Substitutions in a nanobody directed against the CRISPR system Cms protein Csm2

The nanobody (VHH) covers a patch of Csm2 from Alicyclobacillaceae made up of a short loop, the helices on either side of it, the end of another helix and part of the extended N-terminal segment.

Target sequence: MTQPPRQDKNGSSAGPNASRPQSRPAPTYNNGYSSAYLAKGYYTDDSKKQIRREIIVEDAERIAHALFSKKMTSTTLYRFFNILRVAYDQLQADKKRDFRAVVNKIDILEPEAKKAVQRDVAPHMFFNFIRDNVRLARQGEENLRAFLRHYQSVICYFPENKKN

Starting nanobody: QVQLQESGGGLVQAGGSLRLSCAASGRTFSRYAMGWFRQAPGKEREFVAAISRAGVYTYDADSVKGRFAISRDNAKNTVYLQMNSLKPEDTAVYYCAAARNVLNLYEEENYDYWGQGTQVTVSS

Co-folded model of the target and the binder:
């Protein structure tokens, strides 16, 4: 048996051979989710006037479907949306538009998502979705608005089991 | 804080099945996510499967998807790995592991406690 020693440093040591020996993450964690879609940010250009169509449509649909396939609950999905919406509404109601006054409300989403995973009310994929988007959303008002719109689209694409 | 003991390994023909068990002793088994890893001779230990604290969510490596199923019984402080359609490349020592941190269950560094391992040998 080969357990790592407790005092070993995490794999940030010298050289490419110090990186993790794994070829890639297991796809069942990622089942259609990847942070690659966020590499260009939310907007079509630096003016930040127009959110990319992919963010609102294709990526949102893919993420909603992946969350549903991993048995994400709509209750938890909506709860996190409401936290985000309250932070955005607070910023919109603030005459000074002080983004720093709401940034902690955005940052709390990540530990709250960890707690949801701990309580078995969200799959690990949901934590990754929150973490990656919070990294962008905390940068400023425009990215917060884009994350809110993106999340709203995910909710819109989240499947319903209703039959008529 | 938890001690883990695997059982159920052995020799099996290709195409056969085995069920591994991992009995936990100590405090608060239900507060740990659980994982199975395996190590073949001369290779690095690799992720096989993981299960959330209450057992609602499971995670599999691609190499075992559809063939292996992880489950747990928190009343019995036991986690299981059902292995079906076994192949010679599944031959390895299988380790049970427990993690307080429920994130990154694919990564062996995230696991706090480990069992001694049980040998699974699949003959062709």
């Amino acid at each position: 048996m080969t357990q790592p020693p407790r005092q070993d440093k995490n794999g940030s040591s010298a050289g490419p051979n110090a990186s993790r020996p794994q070829s890639r993450p297991a796809p069942t964690y990622n089942n259609g989710y990847s942070s690659a879609y966020l590499a260009k940010g939310y907007y079509t250009d630096d003016s930040k006037k127009q959110i990319r169509r992919e963010i609102i449509v294709e990526d949102a649909e893919r993420i909603a479907h992946a969350l549903f396939s991993k048995k994400m609950t709509s209750t938890t999905l909506y709860r996190f949306f409401n936290i985000l919406r309250v932070a955005y509404d607070q910023l919109q109601a603030d005459k000074k538009r002080d983004f720093r006054a709401v940034v902690n409300k955005i940052d709390i989403l990540e530990p709250e998502a960890k707690k949801a995973v701990q309580r078995d009310v969200a799959p690990h994929m949901f934590f990754n979705f929150i973490r990656d988007n919070v990294r962008l959303a905390r940068q400023g008002e425009e990215n917060l608005r884009a994350f809110l719109r993106h999340y709203q689209s995910v909710i819109c694409y989240f499947p319903e089991n209703k039959k008529n | 804080q938890v001690q883990l003991q695997e059982s159920g390994g052995g020799l099996v023909q290709a195409g056969g099945s085995l069920r591994l068990s991992c009995a936990a002793s100590g405090r608060t088994f239900s507060r740990y996510a659980m994982g199975w890893f395996r190590q073949a001779p001369g290779k690095e230990r690799e992720f096989v499967a993981a299960i959330s604290r209450a057992g609602v969510y499971t995670y599999d490596a691609d190499s075992v998807k559809g063939r292996f199923a992880i489950s747990r019984d928190n009343a019995k402080n036991t986690v299981y790995l059902q292995m079906n359609s076994l192949k010679p490349e599944d031959t390895a020592v299988y380790y049970c592991a427990a993690a307080r941190n429920v994130l990154n269950l694919y990564e062996e560094e995230n696991y706090d406690y480990w069992g001694q391992g049980t040998q699974v040998t699949v003959s062709s």

Residues are numbered sequentially along each chain, not by an antibody scheme. All structures and outcomes here are predictions, with no measured affinities behind them.

In the starting design, CDR2 surrounds target D120, which forms hydrogen bonds with binder S52 and the backbone of binder R53, A54 and V56. Binder Y57 lies against target K70, K71 and the loop from D120 to P123, while binder Y59 spans target Y29 and H124. In CDR3, V102 and L103 together cover target K114, V117, Q118, H124 and F127, and the N104 backbone bonds to target H124. Binder Y106 and framework F47 rest on target Y29. Each mutant is made from the best design so far and compared with it.

(1) R53I+Y106G underperforms the starting design in silico and is dropped. Beforehand, binder R53 leans on target Q118 and bonds through its backbone to target D120, while binder Y106 lies on target Y29 and makes a backbone hydrogen bond to it. Isoleucine removes a positive charge and glycine removes an aromatic ring. The mutant cannot be placed reliably on the target, so its contacts are unknown, and neither substitution can be blamed alone.

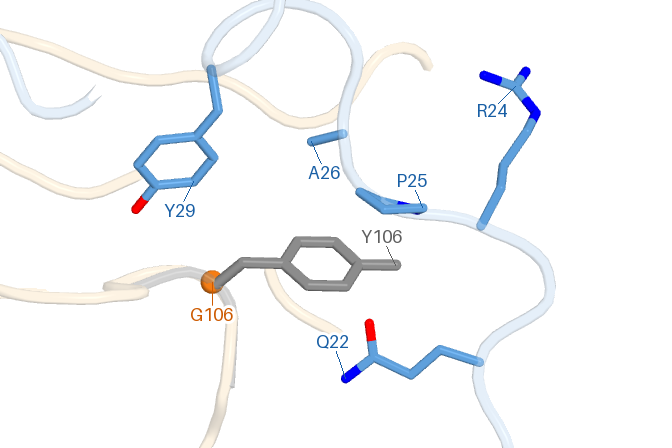
Binder Y106G near target R24, A26 and Y29, overlaid on the earlier pose, with the old side chain in gray, the new residue in orange and target residues in blue. Dashes in these pictures mark polar contacts in a single prediction; the description keeps to bonds found in a majority of the models.

(2) A54K+Y106G ranks far higher than the starting design and becomes the best design so far. Binder K54 keeps the backbone hydrogen bond and packing that alanine has with target D120, whereas G106 gives up the steady contact with target Y29. The nanobody shifts, and its Y57 gains a hydrogen bond to the backbone of target A122. A lysine beside an aspartate may add electrostatic attraction, and glycine may let CDR3 settle differently, but the two effects are not separated.

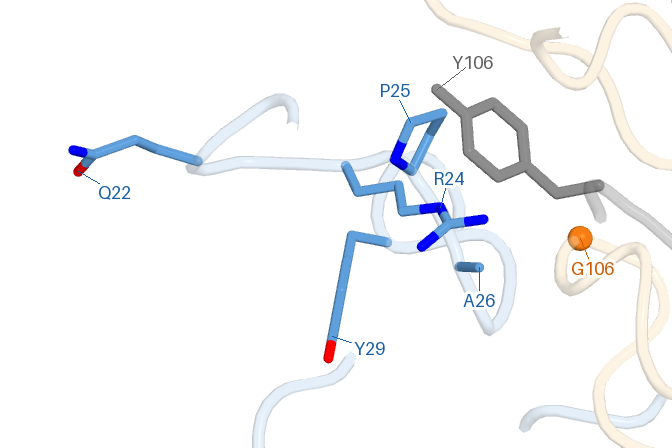
Binder Y106G beside target R24, P25, A26 and Y29.

(3) With V102S, predicted binding is improved, and the substitution is carried forward. Valine at this CDR3 position only packs against target V117 and Q118. Serine stays against Q118 and hydrogen-bonds to it through both side chain and backbone. As the sole change, it accounts for the gain, probably because a small hydroxyl group suits the polar glutamine better than a branched hydrocarbon does.

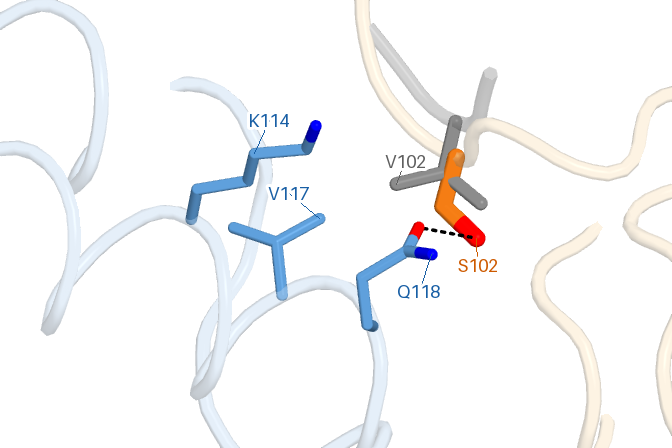
Binder V102S with target K114, V117 and Q118.

(4) K54A+E107D ranks far worse than mutant 3, which remains the best design so far. Binder K54 sits on target D120, while E107 in CDR3 has no lasting contact with the target. The mutant yields no trustworthy binding geometry. Both the loss of the lysine and the shorter acidic side chain could contribute, and the contacts do not settle the cause.

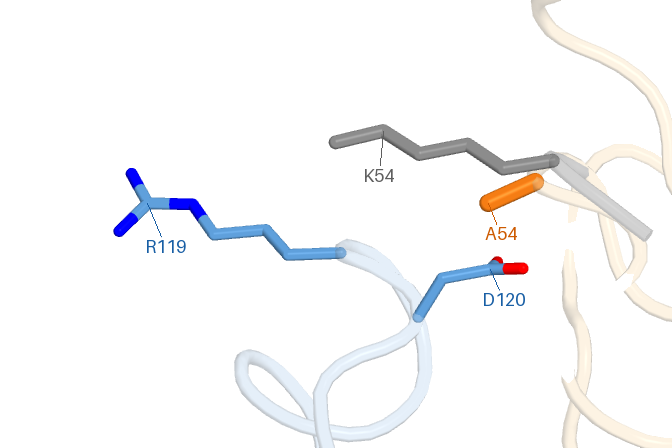
Binder K54A near target R119 and D120, overlaid on the earlier pose.

(5) The modelled interaction gets much weaker with Y59I+E108L, and the pair is discarded. Binder Y59 in CDR2 touches both target Y29 and H124 and hydrogen-bonds to the H124 backbone. In the shifted complex, isoleucine retains only the Y29 contact. Binder E108 merely grazes target Q7, and leucine finds no stable partner. The lost link to H124 therefore seems the likelier cause, although it is not tested alone.

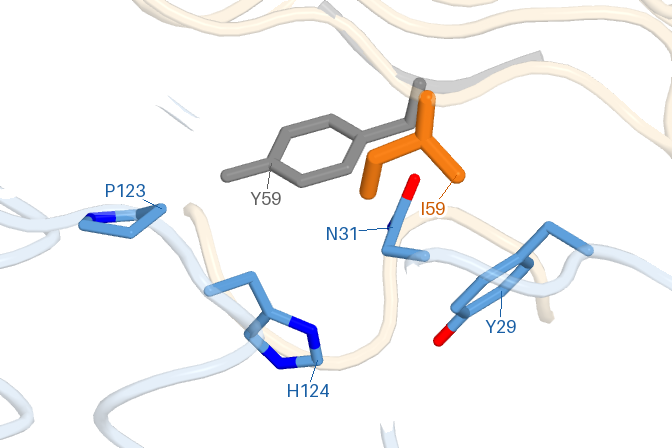
Binder Y59I among target Y29, N31, P123 and H124.

(6) Y59F+N101L+L103A greatly underperforms mutant 3 in silico and is not kept. Phenylalanine lacks the hydroxyl with which binder Y59 can bond to the target H124 backbone. Alanine removes most of the binder L103 side chain, which covers target K114, V117, H124 and F127, while binder N101 has only marginal contact with target K114 and Q118 to lose. No dependable complex emerges, plausibly because a hydrogen bond and a hydrophobic anchor are removed together.

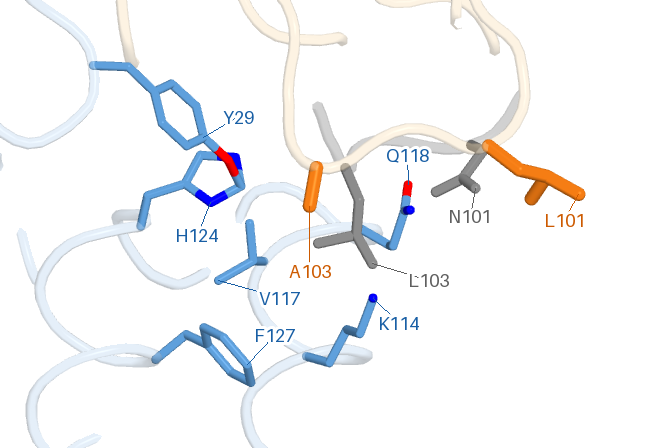
Binder L103A and N101L with target K114, V117, Q118, H124 and F127.

(7) S52T+Y57F ranks lower, leaving mutant 3 in place. Binder T52 preserves the hydrogen bond to target D120. Binder F57 still lies along target K71 and D120 to P123, and also meets K70, but it loses the tyrosine's bonds to the backbone of target K71 and A122. As the nanobody moves, its R53 gains a bond to the target Q118 backbone and its S102 reaches target V117. These gains apparently do not compensate, which suggests that the tyrosine hydroxyl matters, though threonine may also carry a cost.

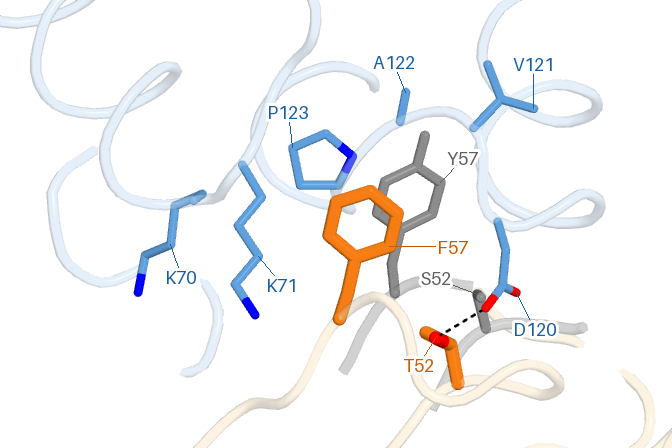
Binder Y57F and S52T with target K70, K71 and D120 to P123.

(8) For K54A+G106D, predicted binding is essentially unchanged, and mutant 3 is retained. Binder A54 makes the same kinds of contact with target D120 as lysine does. Binder D106 settles against target P27 and Y29, where glycine only brushes Y29. In the shifted complex, binder S102 gains contact with target V117 and binder F47 loses target Y29. Lysine at position 54 is thus dispensable in this setting, although gains and losses may be cancelling.

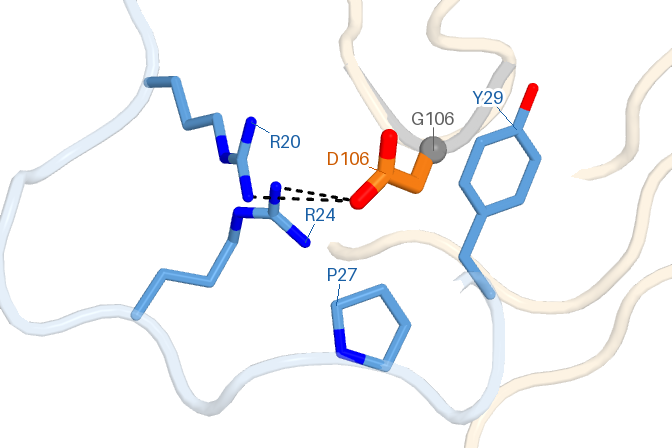
Binder G106D near target R24, P27 and Y29, with the old binder overlaid on the new pose.

(9) R53I+L103F+N104G outperforms mutant 3 in silico and becomes the best design so far. Binder F103 keeps the leucine's contacts with target K114, V117, H124 and F127 and adds Q118. Binder I53 gives up the arginine's packing on Q118, but I53 and G104 retain their backbone bonds to target D120 and H124, respectively. The nanobody also repositions: its Y57 bonds to the target V121 backbone, its N101 rests on target Q118, and its S102 forms a backbone-to-backbone bond with Q118. Binder G55 and V56 lose their bonds to target D120. The larger ring may cover the helical surface more fully, but the credit belongs to the three substitutions together.

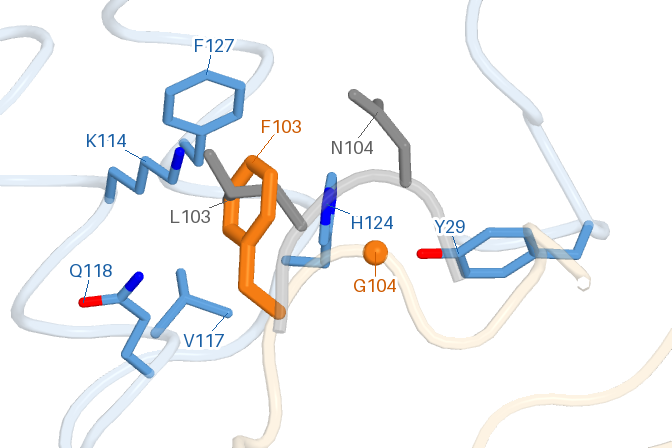
Binder L103F and N104G with target K114, V117, Q118, H124 and F127.

(10) Predicted binding is sharply reduced by S52E+F103G+G106S, so mutant 9 stands. Glutamate puts a negative charge where binder S52 hydrogen-bonds to the acidic target D120, and glycine strips away the ring that covers target V117, F127 and their neighbours. Binder G106 only skims target P27 and Y29. The mutant's position on the target is uncertain, but charge repulsion and lost packing are both plausible causes.

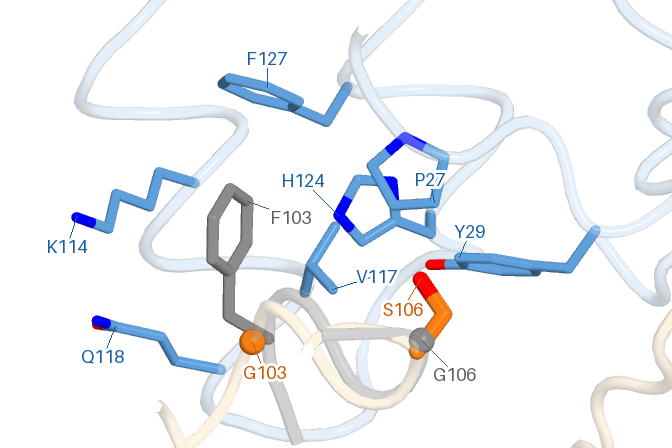
Binder F103G and G106S near target Y29, V117, H124 and F127, overlaid on the earlier pose.

(11) S102Y+L105T ranks far lower than mutant 9 and is set aside. In that design, binder S102 fits against target Q118, pairs with its backbone and hydrogen-bonds to target D120, whereas binder L105 hardly reaches target Y29. No reliable arrangement is found for the mutant. Tyrosine may be too bulky for the serine's place, although threonine could also disturb CDR3.

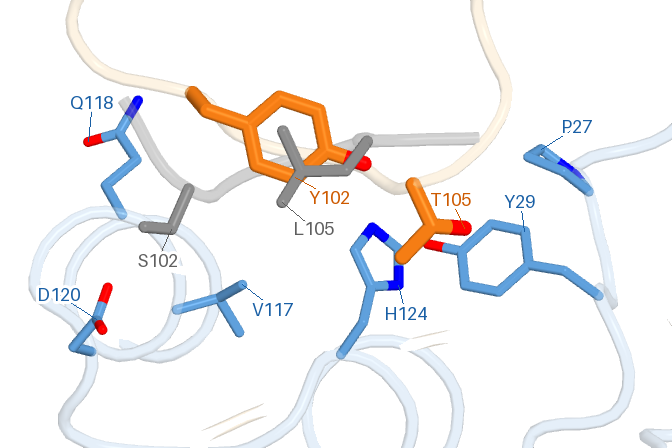
Binder S102Y and L105T near target Y29, Q118 and D120, overlaid on the earlier pose.

(12) With G55N+G106P, the modelled interaction gets far weaker, and both glycines stay. Binder G55 has only slight contact with target D120, as does binder G106 with target P27 and Y29, and the mutant's placement is unresolved. The contacts alone explain little. Glycine permits backbone angles that other residues, especially proline, disfavor, so a change in loop shape is a possible cause.

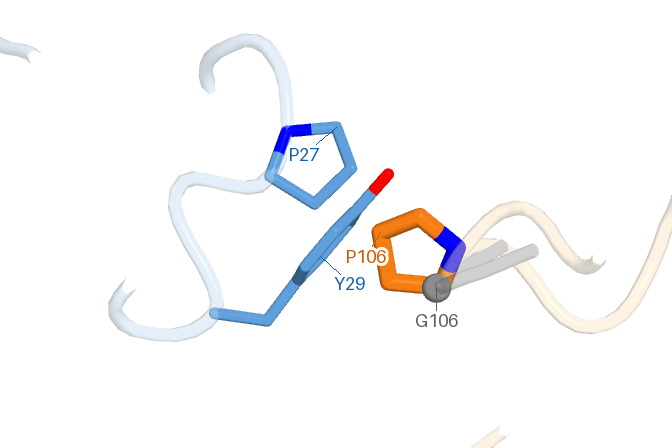
Binder G106P near target P27 and Y29, overlaid on the earlier pose.

(13) Y57A+F103W+E107H ranks much worse than mutant 9 and is not carried forward. Alanine removes the binder Y57 ring that lies along target K71 and D120 to P123, together with its bond to the V121 backbone. Tryptophan may overfill the site of binder F103, while binder E107 is only at the edge of target A26. Without a credible model of this complex, the loss of the tyrosine is a likely contributor but not a demonstrated one.

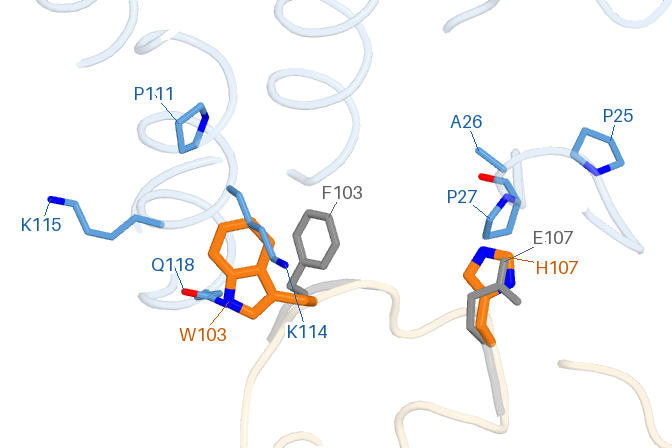
Binder F103W and E107H near target A26, P27, K114 and Q118, overlaid on the earlier pose.

(14) V56E+E107I underperforms mutant 9 by a wide margin in silico and is dropped. Binder V56 lightly touches target K71 and D120, and binder E107 is similarly peripheral at target A26. The new contacts cannot be assigned with confidence. A glutamate close to D120 may be repelled, and replacing E107 may affect CDR3, but such faint contacts give no firm explanation.

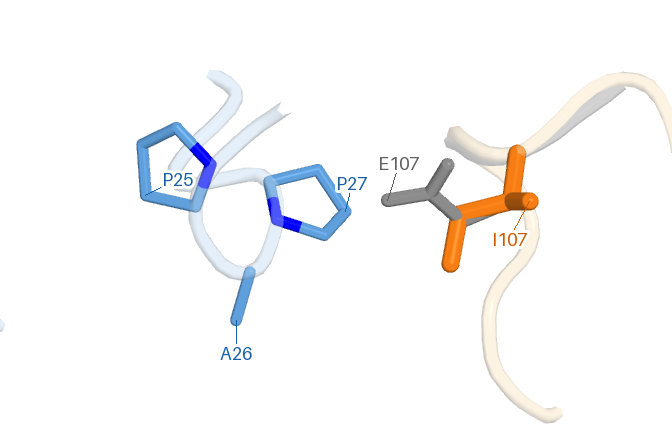
Binder E107I near target P25, A26 and P27, overlaid on the earlier pose.

(15) F103L+G104P greatly reduces predicted binding relative to mutant 9 and is rejected. Binder F103 covers target K114, V117, Q118, H124 and F127, and the binder G104 backbone bonds to H124. The mutant has no well-defined placement. Because leucine occupies position 103 in earlier well-placed designs, proline is the stronger suspect: it lacks a backbone NH and constrains the loop, and either could break the bond to H124.

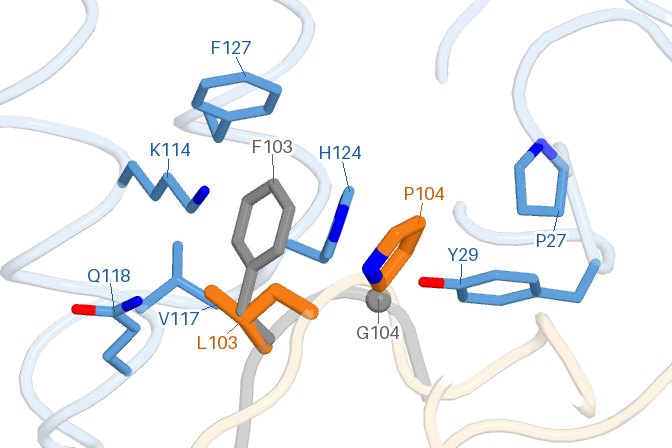
Binder F103L and G104P near target V117, Q118, H124 and F127, overlaid on the earlier pose.

The best design overall is mutant 9, which carries R53I+A54K+V102S+L103F+N104G+Y106G. It ranks far higher than the starting design, and its interface is predicted with confidence.

Final nanobody: QVQLQESGGGLVQAGGSLRLSCAASGRTFSRYAMGWFRQAPGKEREFVAAISIKGVYTYDADSVKGRFAISRDNAKNTVYLQMNSLKPEDTAVYYCAAARNSFGLGEEENYDYWGQGTQVTVSS

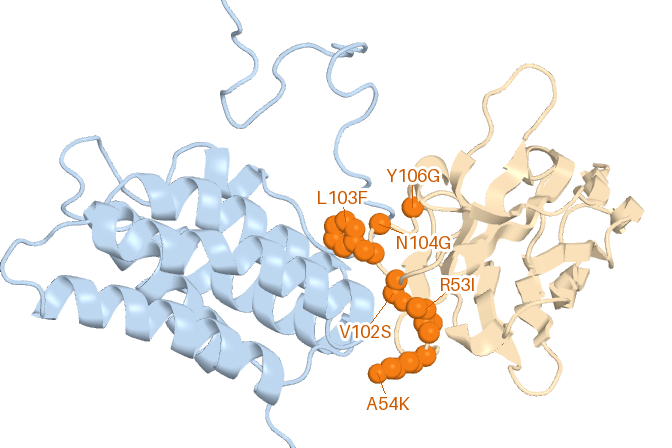
The final complex, with the target in pale blue, the binder in pale orange and side chains that differ from the start as orange spheres.

The predictions favor a binder that holds target D120 with a small hydroxyl side chain at position 52 and with the CDR2 backbone at 53 and 54. They favor tyrosines at binder 57 and 59, whose rings lie on the target while their hydroxyls can reach its backbone. In CDR3, they favor serine at 102 against target Q118, the only gain traced to a single substitution, and a sizeable hydrophobic residue at 103 over target V117, H124 and F127, with phenylalanine in the best design. The binder backbone at 104 bonds to target H124, and position 106 needs no aromatic ring. At the rim, framework F47 rests on target Y29 and framework E44 forms a salt bridge with target R24, while binder K65 lies near the like-charged target K70; none of these positions is varied.

The features to avoid are inferred from combined substitutions and are less certain. The predictions disfavor acidic residues near target D120, removal of the ring or hydroxyl at binder 57 or 59, bulk at 102, a very small residue at 103, and proline at 104 or 106.